Student: The target is a DUF2384 domain-containing protein from Vibrionaceae, possibly just one domain of it: MYASAYQMLSGTKVKIGSVPEILSIIRTGLPVSILDNGTELLGVNKTEYAQLIGANLRSIQRKQQTSGKLSPTSSEHALMLAELVRLADEYFKDREATLRWLNRPSLAFGNCSPLSVCDTVTGINMAMEEINKMKYGLTA

The starting design is a 65-residue minibinder: GPSRKQVKRAYRRFKRRKRAVLKELTALAIAMGGEAGLKSPQFKDDLAFRLEVAKDLFIRALEAA

This is the structural model for those sequences.
């Protein structure tokens, strides 16, 4: 759960082996420096990324000067977004195709992009479900 | 390079994926806009994107063999 997503987002090779470890990381808060990888994973700028994770960009920029941390809720949201990218990469086999899917309007998302609904946990779960439908449910 | 069996399996999967994409998108377009939904730019764009992905996955399967 989130182990690979954490590595993608943090840029570390640290392996997370248990649920208590994931919960501790979320509750402590991810360092604001993860925005560097988070923006790249989603193909968005820092303003857009902050909005997606429910954070204030000015607060994040201030915290970067002091090596500060994201809130627990923003941290979990960031991990969920990275997990979505990880799942999409498994299907598309191509990061550029994943980015195109995330950012293009589609019928499945009511003529909005998958990323446009990912400011909510519900929307991220819907996007993950759509990936799973493309992988397994509708091709059988 | 891929064997004849590997090519046939990859091609069958590619055809199946194309049929599933068309079925899915047709149902969504009709649910959203009825018969007119099938003529919409969004339906056509979605179909083109999804068929391109299916083709790319087929090519990648041949390259991985």
């Amino acid at each position: 759960m989130y182990a690979s997503a954490y590595q993608m987002l943090s840029g570390t090779k640290v392996k997370i082996g248990s649920v208590p470890e994931i919960l501790s990381i979320i509750r402590t808060g991810l360092p604001v420096s993860i925005l560097d990888n988070g923006t790249e994973l989603l193909g968005v700028n820092k303003t857009e990324y902050a909005q997606l994770i429910g954070a204030n960009l000015r607060s994040i920029q201030r915290k970067q000067q002091t090596s500060g941390k994201l809130s627990p809720t923003s941290s979990e949201h960031a991990l969920m977004l990275a997990e979505l990218v990880r799942l999409a990469d498994e299907y598309f086999k191509d990061r550029e195709a994943t980015l195109r899917w995330l950012n293009r309007p589609s019928l499945a998302f009511g003529n909005c992009s998958p990323l446009s609904v990912c400011d909510t946990v519900t929307g991220i779960n819907m996007a993950m479900e759509e990936i799973n439908k493309m992988k397994y449910g509708l091709t059988a | 390079g891929p064997s004849r069996k590997q090519v046939k399996r990859a091609y069958r999967r590619f055809k199946r994926r194309k049929r599933a994409v068309l079925k899915e998108l047709t149902a969504l377009a009709i649910a959203m806009g009825g018969e007119a939904g099938l003529k919409s730019p969004q339906f056509k764009d979605d179909l083109a994107f999804r068929l391109e992905v299916a083709k790319d996955l087929f090519i990648r399967a041949l390259e991985a063999a």

Where on the target does it sit?

Tutor: The site includes a stretch of helix and loop from Tyr91 to Trp101, a loop from Arg104 to Asn111, and a helical patch from Glu130 to Leu138. The binder faces it with its first and third helices. All structures and effects on binding here are computed estimates, untested by experiment. Each change is made to the best design so far, called the template.

Student: If Leu57→Tyr goes into the binder, is the complex more or less stable?

Tutor: Much less stable, by prediction. Leu57, in the binder's third helix, rests against the target's Tyr91 and Lys93, whereas tyrosine only grazes Tyr91. The binder's Arg60 gains a hydrogen bond to the backbone of target Phe92, but that apparently cannot make up for leucine's closer fit.

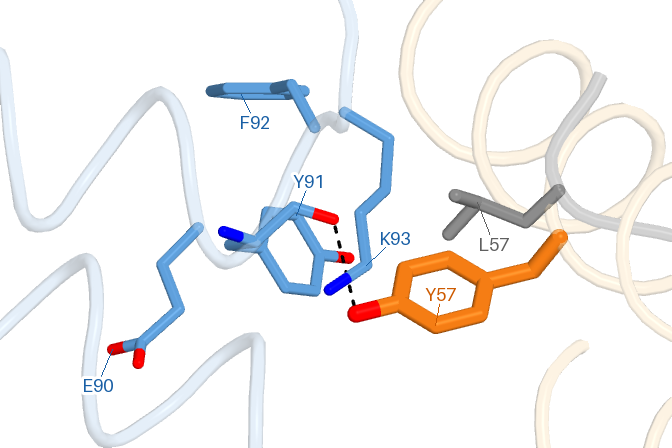
Leu57→Tyr is shown with the old side chain gray, the new one orange, and target residues including Tyr91, Phe92 and Lys93 blue. Throughout, dashed lines are the polar contacts of just the one model drawn; the text follows the consensus of the predictions, so the two can differ.

Student: Is Leu28→Tyr better, worse or the same as the template?

Tutor: Better in the predictions, so it becomes the template. Leu28, in the first helix, lies against the target's Leu107 and Ala108. Tyrosine keeps those contacts and reaches the target's Glu130 and Lys133, hydrogen bonding to both. A ring tipped with a hydroxyl seems to suit this border between nonpolar and charged surface. Elsewhere, target Tyr91 gains a hydrogen bond from binder Arg50 and loses its packing with Leu57.

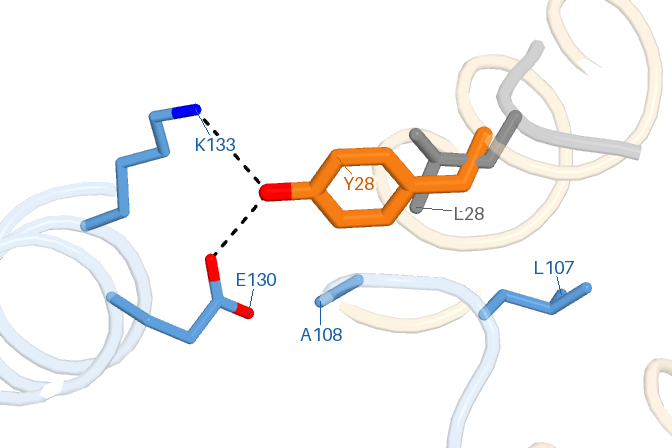
Leu28→Tyr is shown with the target's Leu107, Ala108, Glu130 and Lys133.

Student: Would Phe49→Arg make a stronger or weaker candidate?

Tutor: A far weaker one, the predictions suggest. Phe49, in the third helix, nestles among the target's Phe92, Arg100, Trp101 and Arg104. With arginine, the binder has no reliable placement, so its new contacts are unknown. Losing aromatic packing and bringing a positive charge toward the target's arginines are both plausible costs.

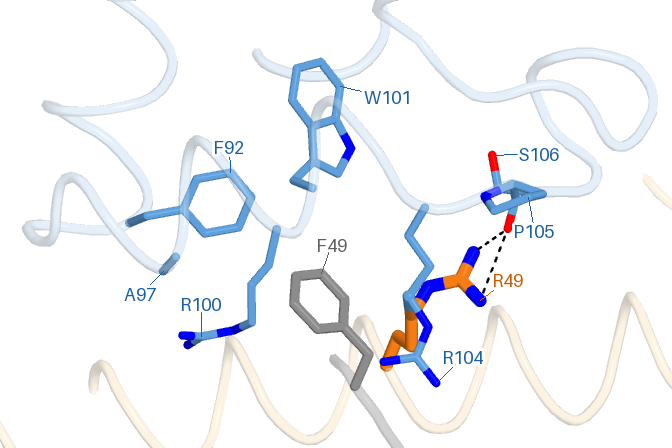
Phe49→Arg is shown with target residues including Phe92, Arg100, Trp101 and Arg104.

Student: Does Asp46→His make the complex more or less stable?

Tutor: Far less stable, as modeled. The binder's Asp46, also in the third helix, forms a salt bridge with target Arg104, sits against Ser106 and Leu107, and hydrogen bonds to Leu107's backbone. Histidine is bulkier and lacks the negative charge, which may explain why this design finds no dependable position on the target.

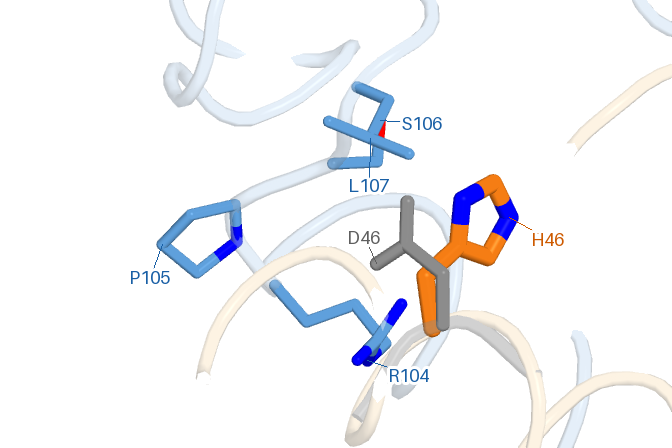
Asp46→His is laid onto the template's pose beside the target's Arg104, Ser106 and Leu107.

Student: Is Phe49→Ala better, worse or the same for binding?

Tutor: It is predicted to be far worse, and the arrangement of the complex becomes uncertain. A methyl group presumably cannot fill the ring's space among the target's Phe92, Arg100, Trp101 and Arg104. Since alanine adds no charge, losing the ring appears damaging in itself.

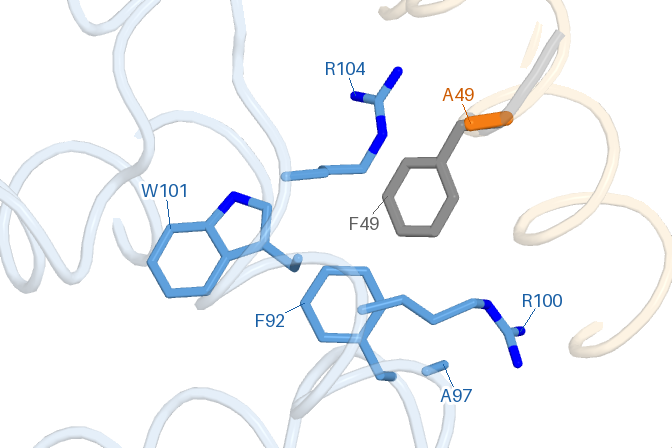
Phe49→Ala is laid onto the template's pose near the target's Phe92, Trp101 and Arg104.

Student: Is the Glu24→Arg design a stronger or weaker candidate?

Tutor: Stronger, by prediction, and Arg24 joins Tyr28 in the template. Glu24, in the first helix, holds a negative charge near the target's Glu130. Arginine instead leans on target Lys133 and hydrogen bonds to its backbone. Both the relief of repulsion and the new contacts could contribute.

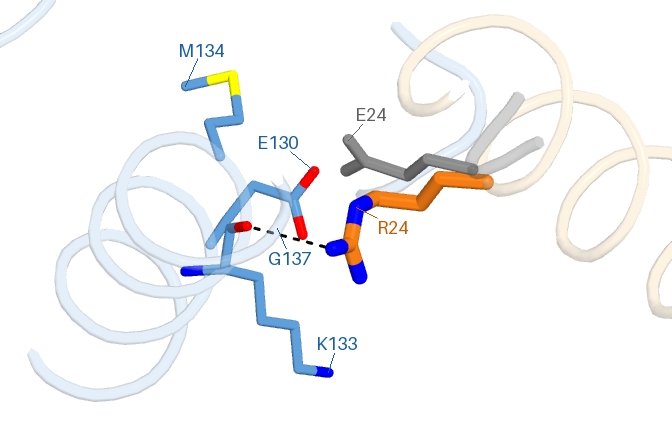
Glu24→Arg is shown with the target's Glu130, Lys133, Met134 and Gly137.

Student: With Val53→Tyr, would the complex be more or less stable?

Tutor: Much less stable is the expectation. Val53, in the third helix, touches the target's Phe92. Tyrosine keeps that contact, reaches target Ala97 and hydrogen bonds to Arg100, while binder Arg60 gains bonds to the target's backbone. However, binder Arg24 and Arg50 lose their hydrogen bonds, Arg24 sits near the like charge of target Lys133, and binder Gln42 leaves target Ser106. The large ring may win local contacts by shifting the wider interface.

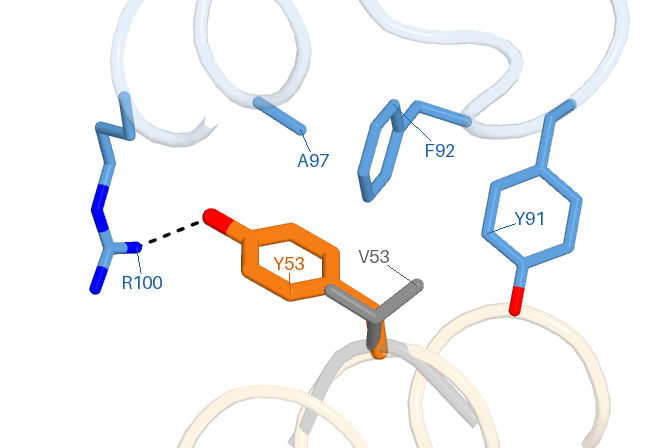
Val53→Tyr is shown with the target's Tyr91, Phe92, Ala97 and Arg100.

Student: How does Arg13→Ala compare with the template?

Tutor: Predicted binding is about the same, so the template stays. Neither residue makes a lasting target contact from this spot in the first helix, which probably explains the indifference. Binder Gln42 loses its contact with target Ser106 at no evident cost.

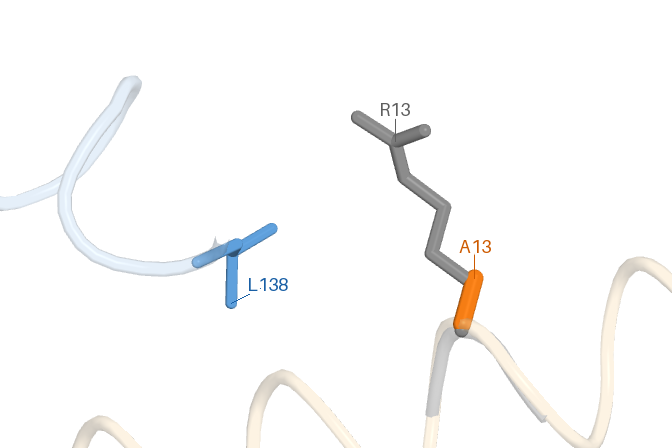
Arg13→Ala is shown with the target's Leu138.

Student: Would Asp46→Ala give a stronger or weaker candidate?

Tutor: Far weaker, as computed, with no trustworthy placement. Alanine's side chain can neither pair with target Arg104 nor hydrogen bond to the backbone of Leu107. A smaller and a larger replacement both fare badly, suggesting that the carboxylate is what this loop needs.

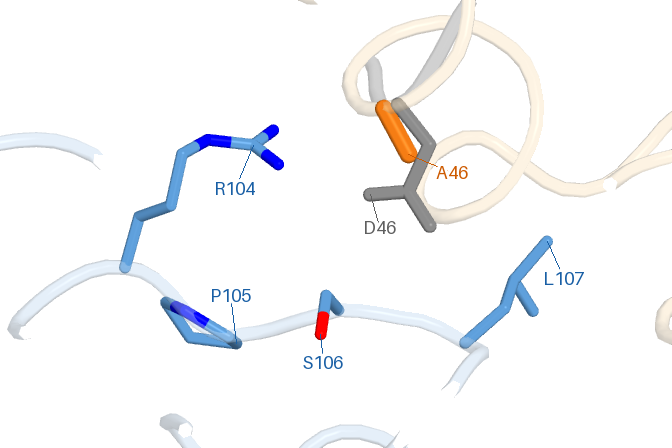
Asp46→Ala is laid onto the template's pose beside the target's Arg104, Ser106 and Leu107.

Student: What does Gln42→Pro do to the stability of the complex?

Tutor: It is predicted to lower it greatly. Gln42, in the third helix, lies along the target's Pro105, Ser106, Leu107 and Asn111 and hydrogen bonds to Pro105's backbone. Proline cannot donate that bond and may distort the helix. Either could be why the binder's position becomes uncertain.

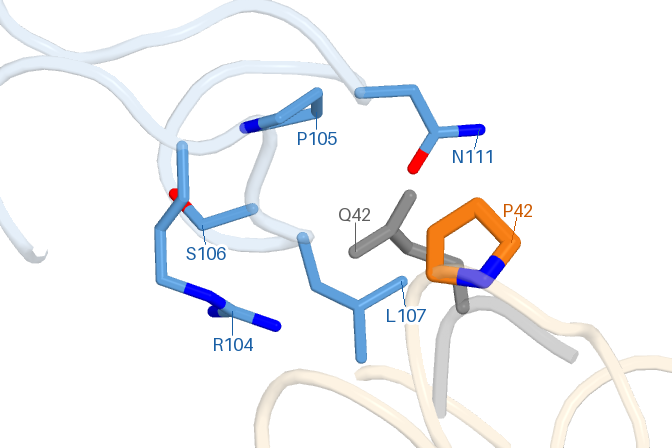
Gln42→Pro is laid onto the template's pose beside the target's Pro105, Ser106, Leu107 and Asn111.

Student: Is Arg50→Thr better, worse or the same?

Tutor: Worse, in the predictions. Arg50, in the third helix, hydrogen bonds to the target's Tyr91 and touches Met134. Threonine, perhaps too short, makes no consistent contact. Meanwhile, binder Arg24 trades its bond to the backbone of target Lys133 for a salt bridge with Glu130.

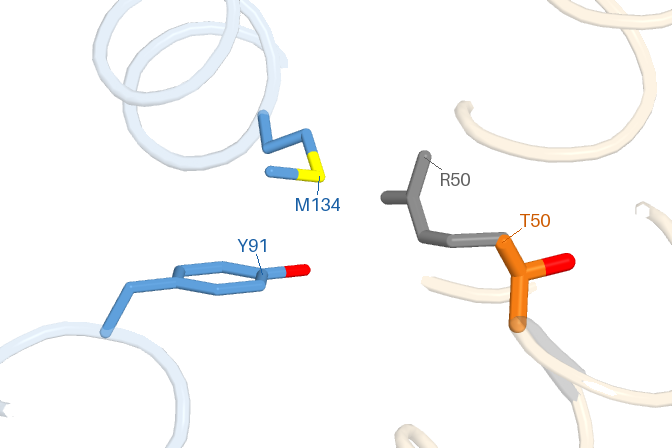
Arg50→Thr is shown with the target's Tyr91 and Met134.

Student: Does Ala29→Tyr strengthen or weaken the candidate?

Tutor: It greatly weakens predicted binding. Ala29, in the first helix, only brushes the target's Leu107, and the tyrosine design cannot be placed with confidence. There may be no room for a ring here, so light contact need not mean free space.

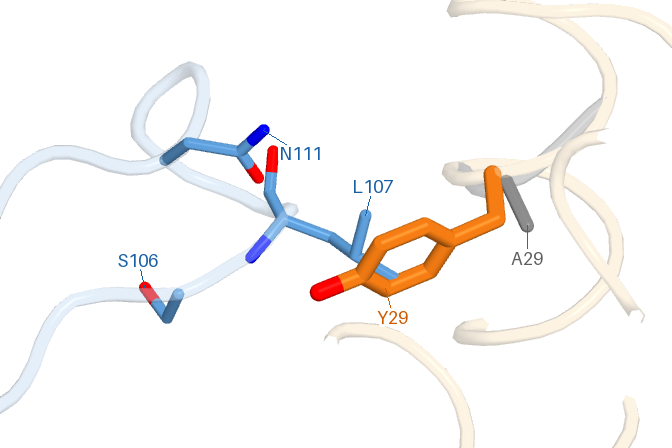
Ala29→Tyr is laid onto the template's pose near the target's Ser106, Leu107 and Asn111.

Student: If Arg24→Ile goes in, is the complex more or less stable?

Tutor: Far less stable, as modeled. Isoleucine still touches the target's Lys133 and adds Leu138, but gives up the hydrogen bond to Lys133's backbone. Farther away, binder Gln42 loses its hold on target Pro105 and Ser106. Nonpolar packing seems a poor substitute for arginine's long, charged reach.

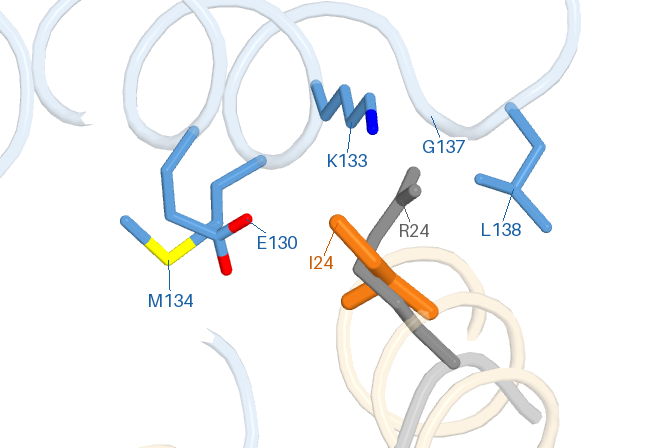
Arg24→Ile is shown with target residues including Glu130, Lys133 and Leu138.

Student: Is Arg50→Glu better, worse or the same as the template?

Tutor: Better, by prediction, and the template takes on Glu50. It gives up arginine's contacts with target Tyr91 and Met134 and sits near the like charge of Glu130. Binder Arg24 leaves target Lys133 for a salt bridge with Glu130, and binder Leu57 regains target Tyr91. Those shifts might help, but the same bridge appears with Thr50, so the contacts do not fully explain the gain.

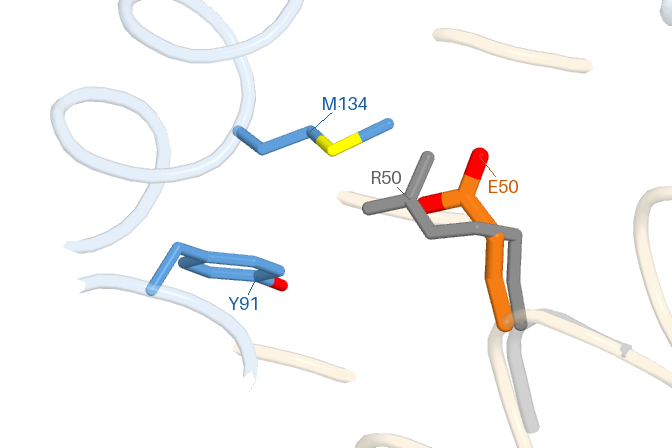
Arg50→Glu is shown with the target's Tyr91 and Met134.

Student: Would Phe43→Met be a stronger or weaker candidate?

Tutor: Neither; it is predicted to be roughly equivalent, and Phe43 stays. From the third helix, both side chains rest on the target's Leu107, so a flexible hydrophobic chain can apparently stand in for the ring. Binder Leu57 loses its contact with target Tyr91 without a clear penalty.

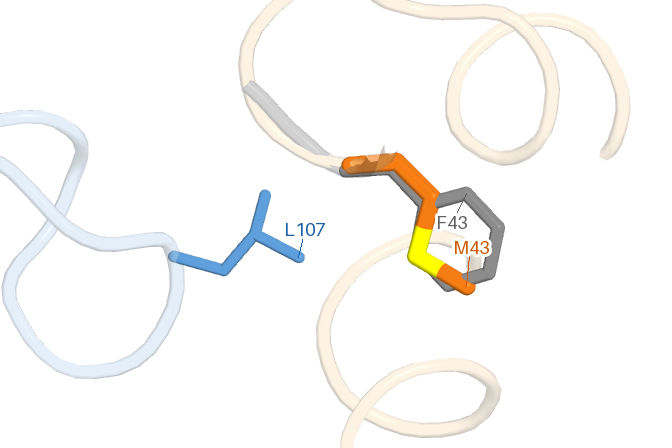
Phe43→Met is shown with the target's Leu107.

Student: Is the complex more or less stable with Arg13→Lys?

Tutor: About equally stable, as computed, so Arg13 remains. Both side chains are positive and only skim the target's Leu138. Like the alanine result, this suggests that the position contributes little.

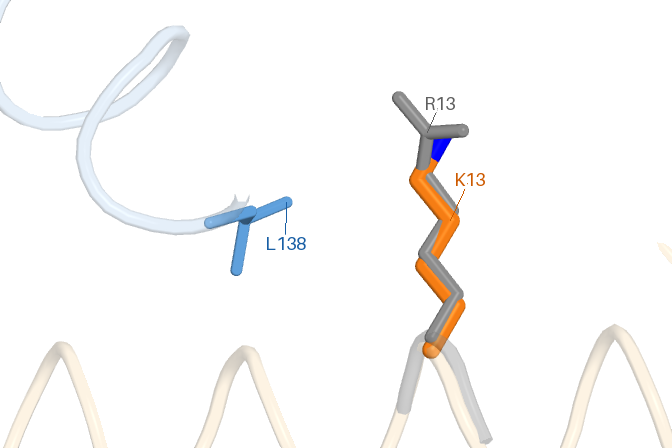
Arg13→Lys is shown with the target's Leu138.

Student: Is Arg17→Asn better, worse or the same for binding?

Tutor: Much the same in the predictions, and the template is unchanged. Arg17, in the first helix, lies against the target's Leu138, while the shorter asparagine has no regular partner. Binder Val53 picks up target Tyr91 as binder Leu57 loses target Phe92. Arginine's contact at this edge seems dispensable.

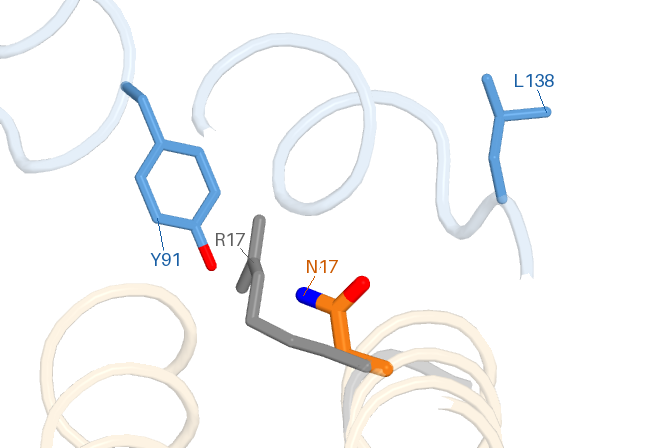
Arg17→Asn is shown with the target's Tyr91 and Leu138.

Student: Would Phe49→Gln make a stronger or weaker candidate?

Tutor: Far weaker, by prediction. Glutamine keeps the contact with target Arg104 but loses Phe92 and Trp101. The backbone hydrogen bond between binder Asp45 and target Arg104 also goes, as does binder Gln42's packing against target Pro105. As with arginine and alanine, the likely problem is the missing hydrophobic ring.

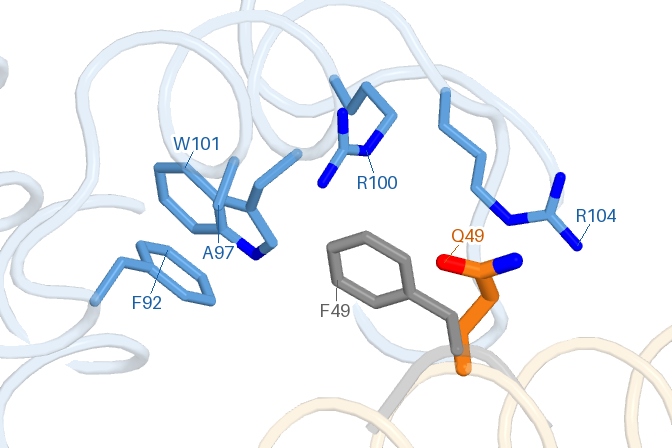
Phe49→Gln is shown with target residues including Phe92, Trp101 and Arg104.

Student: Which design is best overall?

Tutor: The one carrying Leu28→Tyr, Glu24→Arg and Arg50→Glu. It is predicted to bind far better than the start, and its interface is modeled with confidence. Its sequence is: GPSRKQVKRAYRRFKRRKRAVLKRLTAYAIAMGGEAGLKSPQFKDDLAFELEVAKDLFIRALEAA

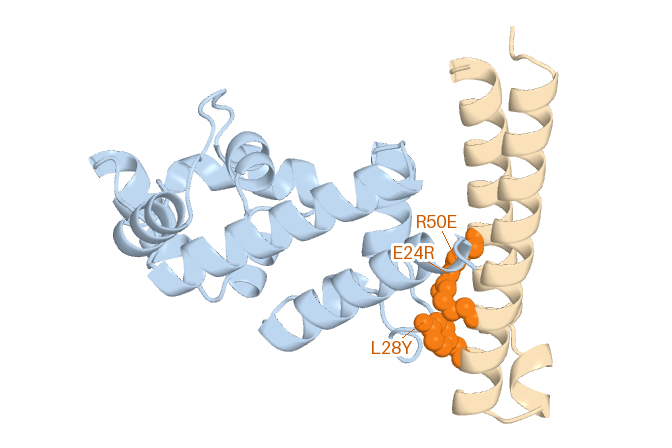
The final complex is shown with the target pale blue, the binder pale orange, and the side chains that differ from the start as orange spheres.

Student: What does this target want from a binder?

Tutor: The predictions favor a third helix with phenylalanine at 49 against the target's Phe92 and Trp101, aspartate at 46 for the target's Arg104 and loop backbone, and glutamine at 42 along that loop. Around target Leu107 they favor hydrophobic cover, with either phenylalanine or methionine at binder position 43. In the first helix, they favor tyrosine at 28 and arginine at 24, both making polar contacts with target Glu130. Glutamate is preferred to arginine or threonine at 50, for unclear reasons, while positions 13 and 17 tolerate the changes tried.

They argue against giving up the binder's ring at 49 or carboxylate at 46, placing proline at 42 or isoleucine at 24, and putting a bulky tyrosine where the smaller Ala29, Val53 and Leu57 already fit.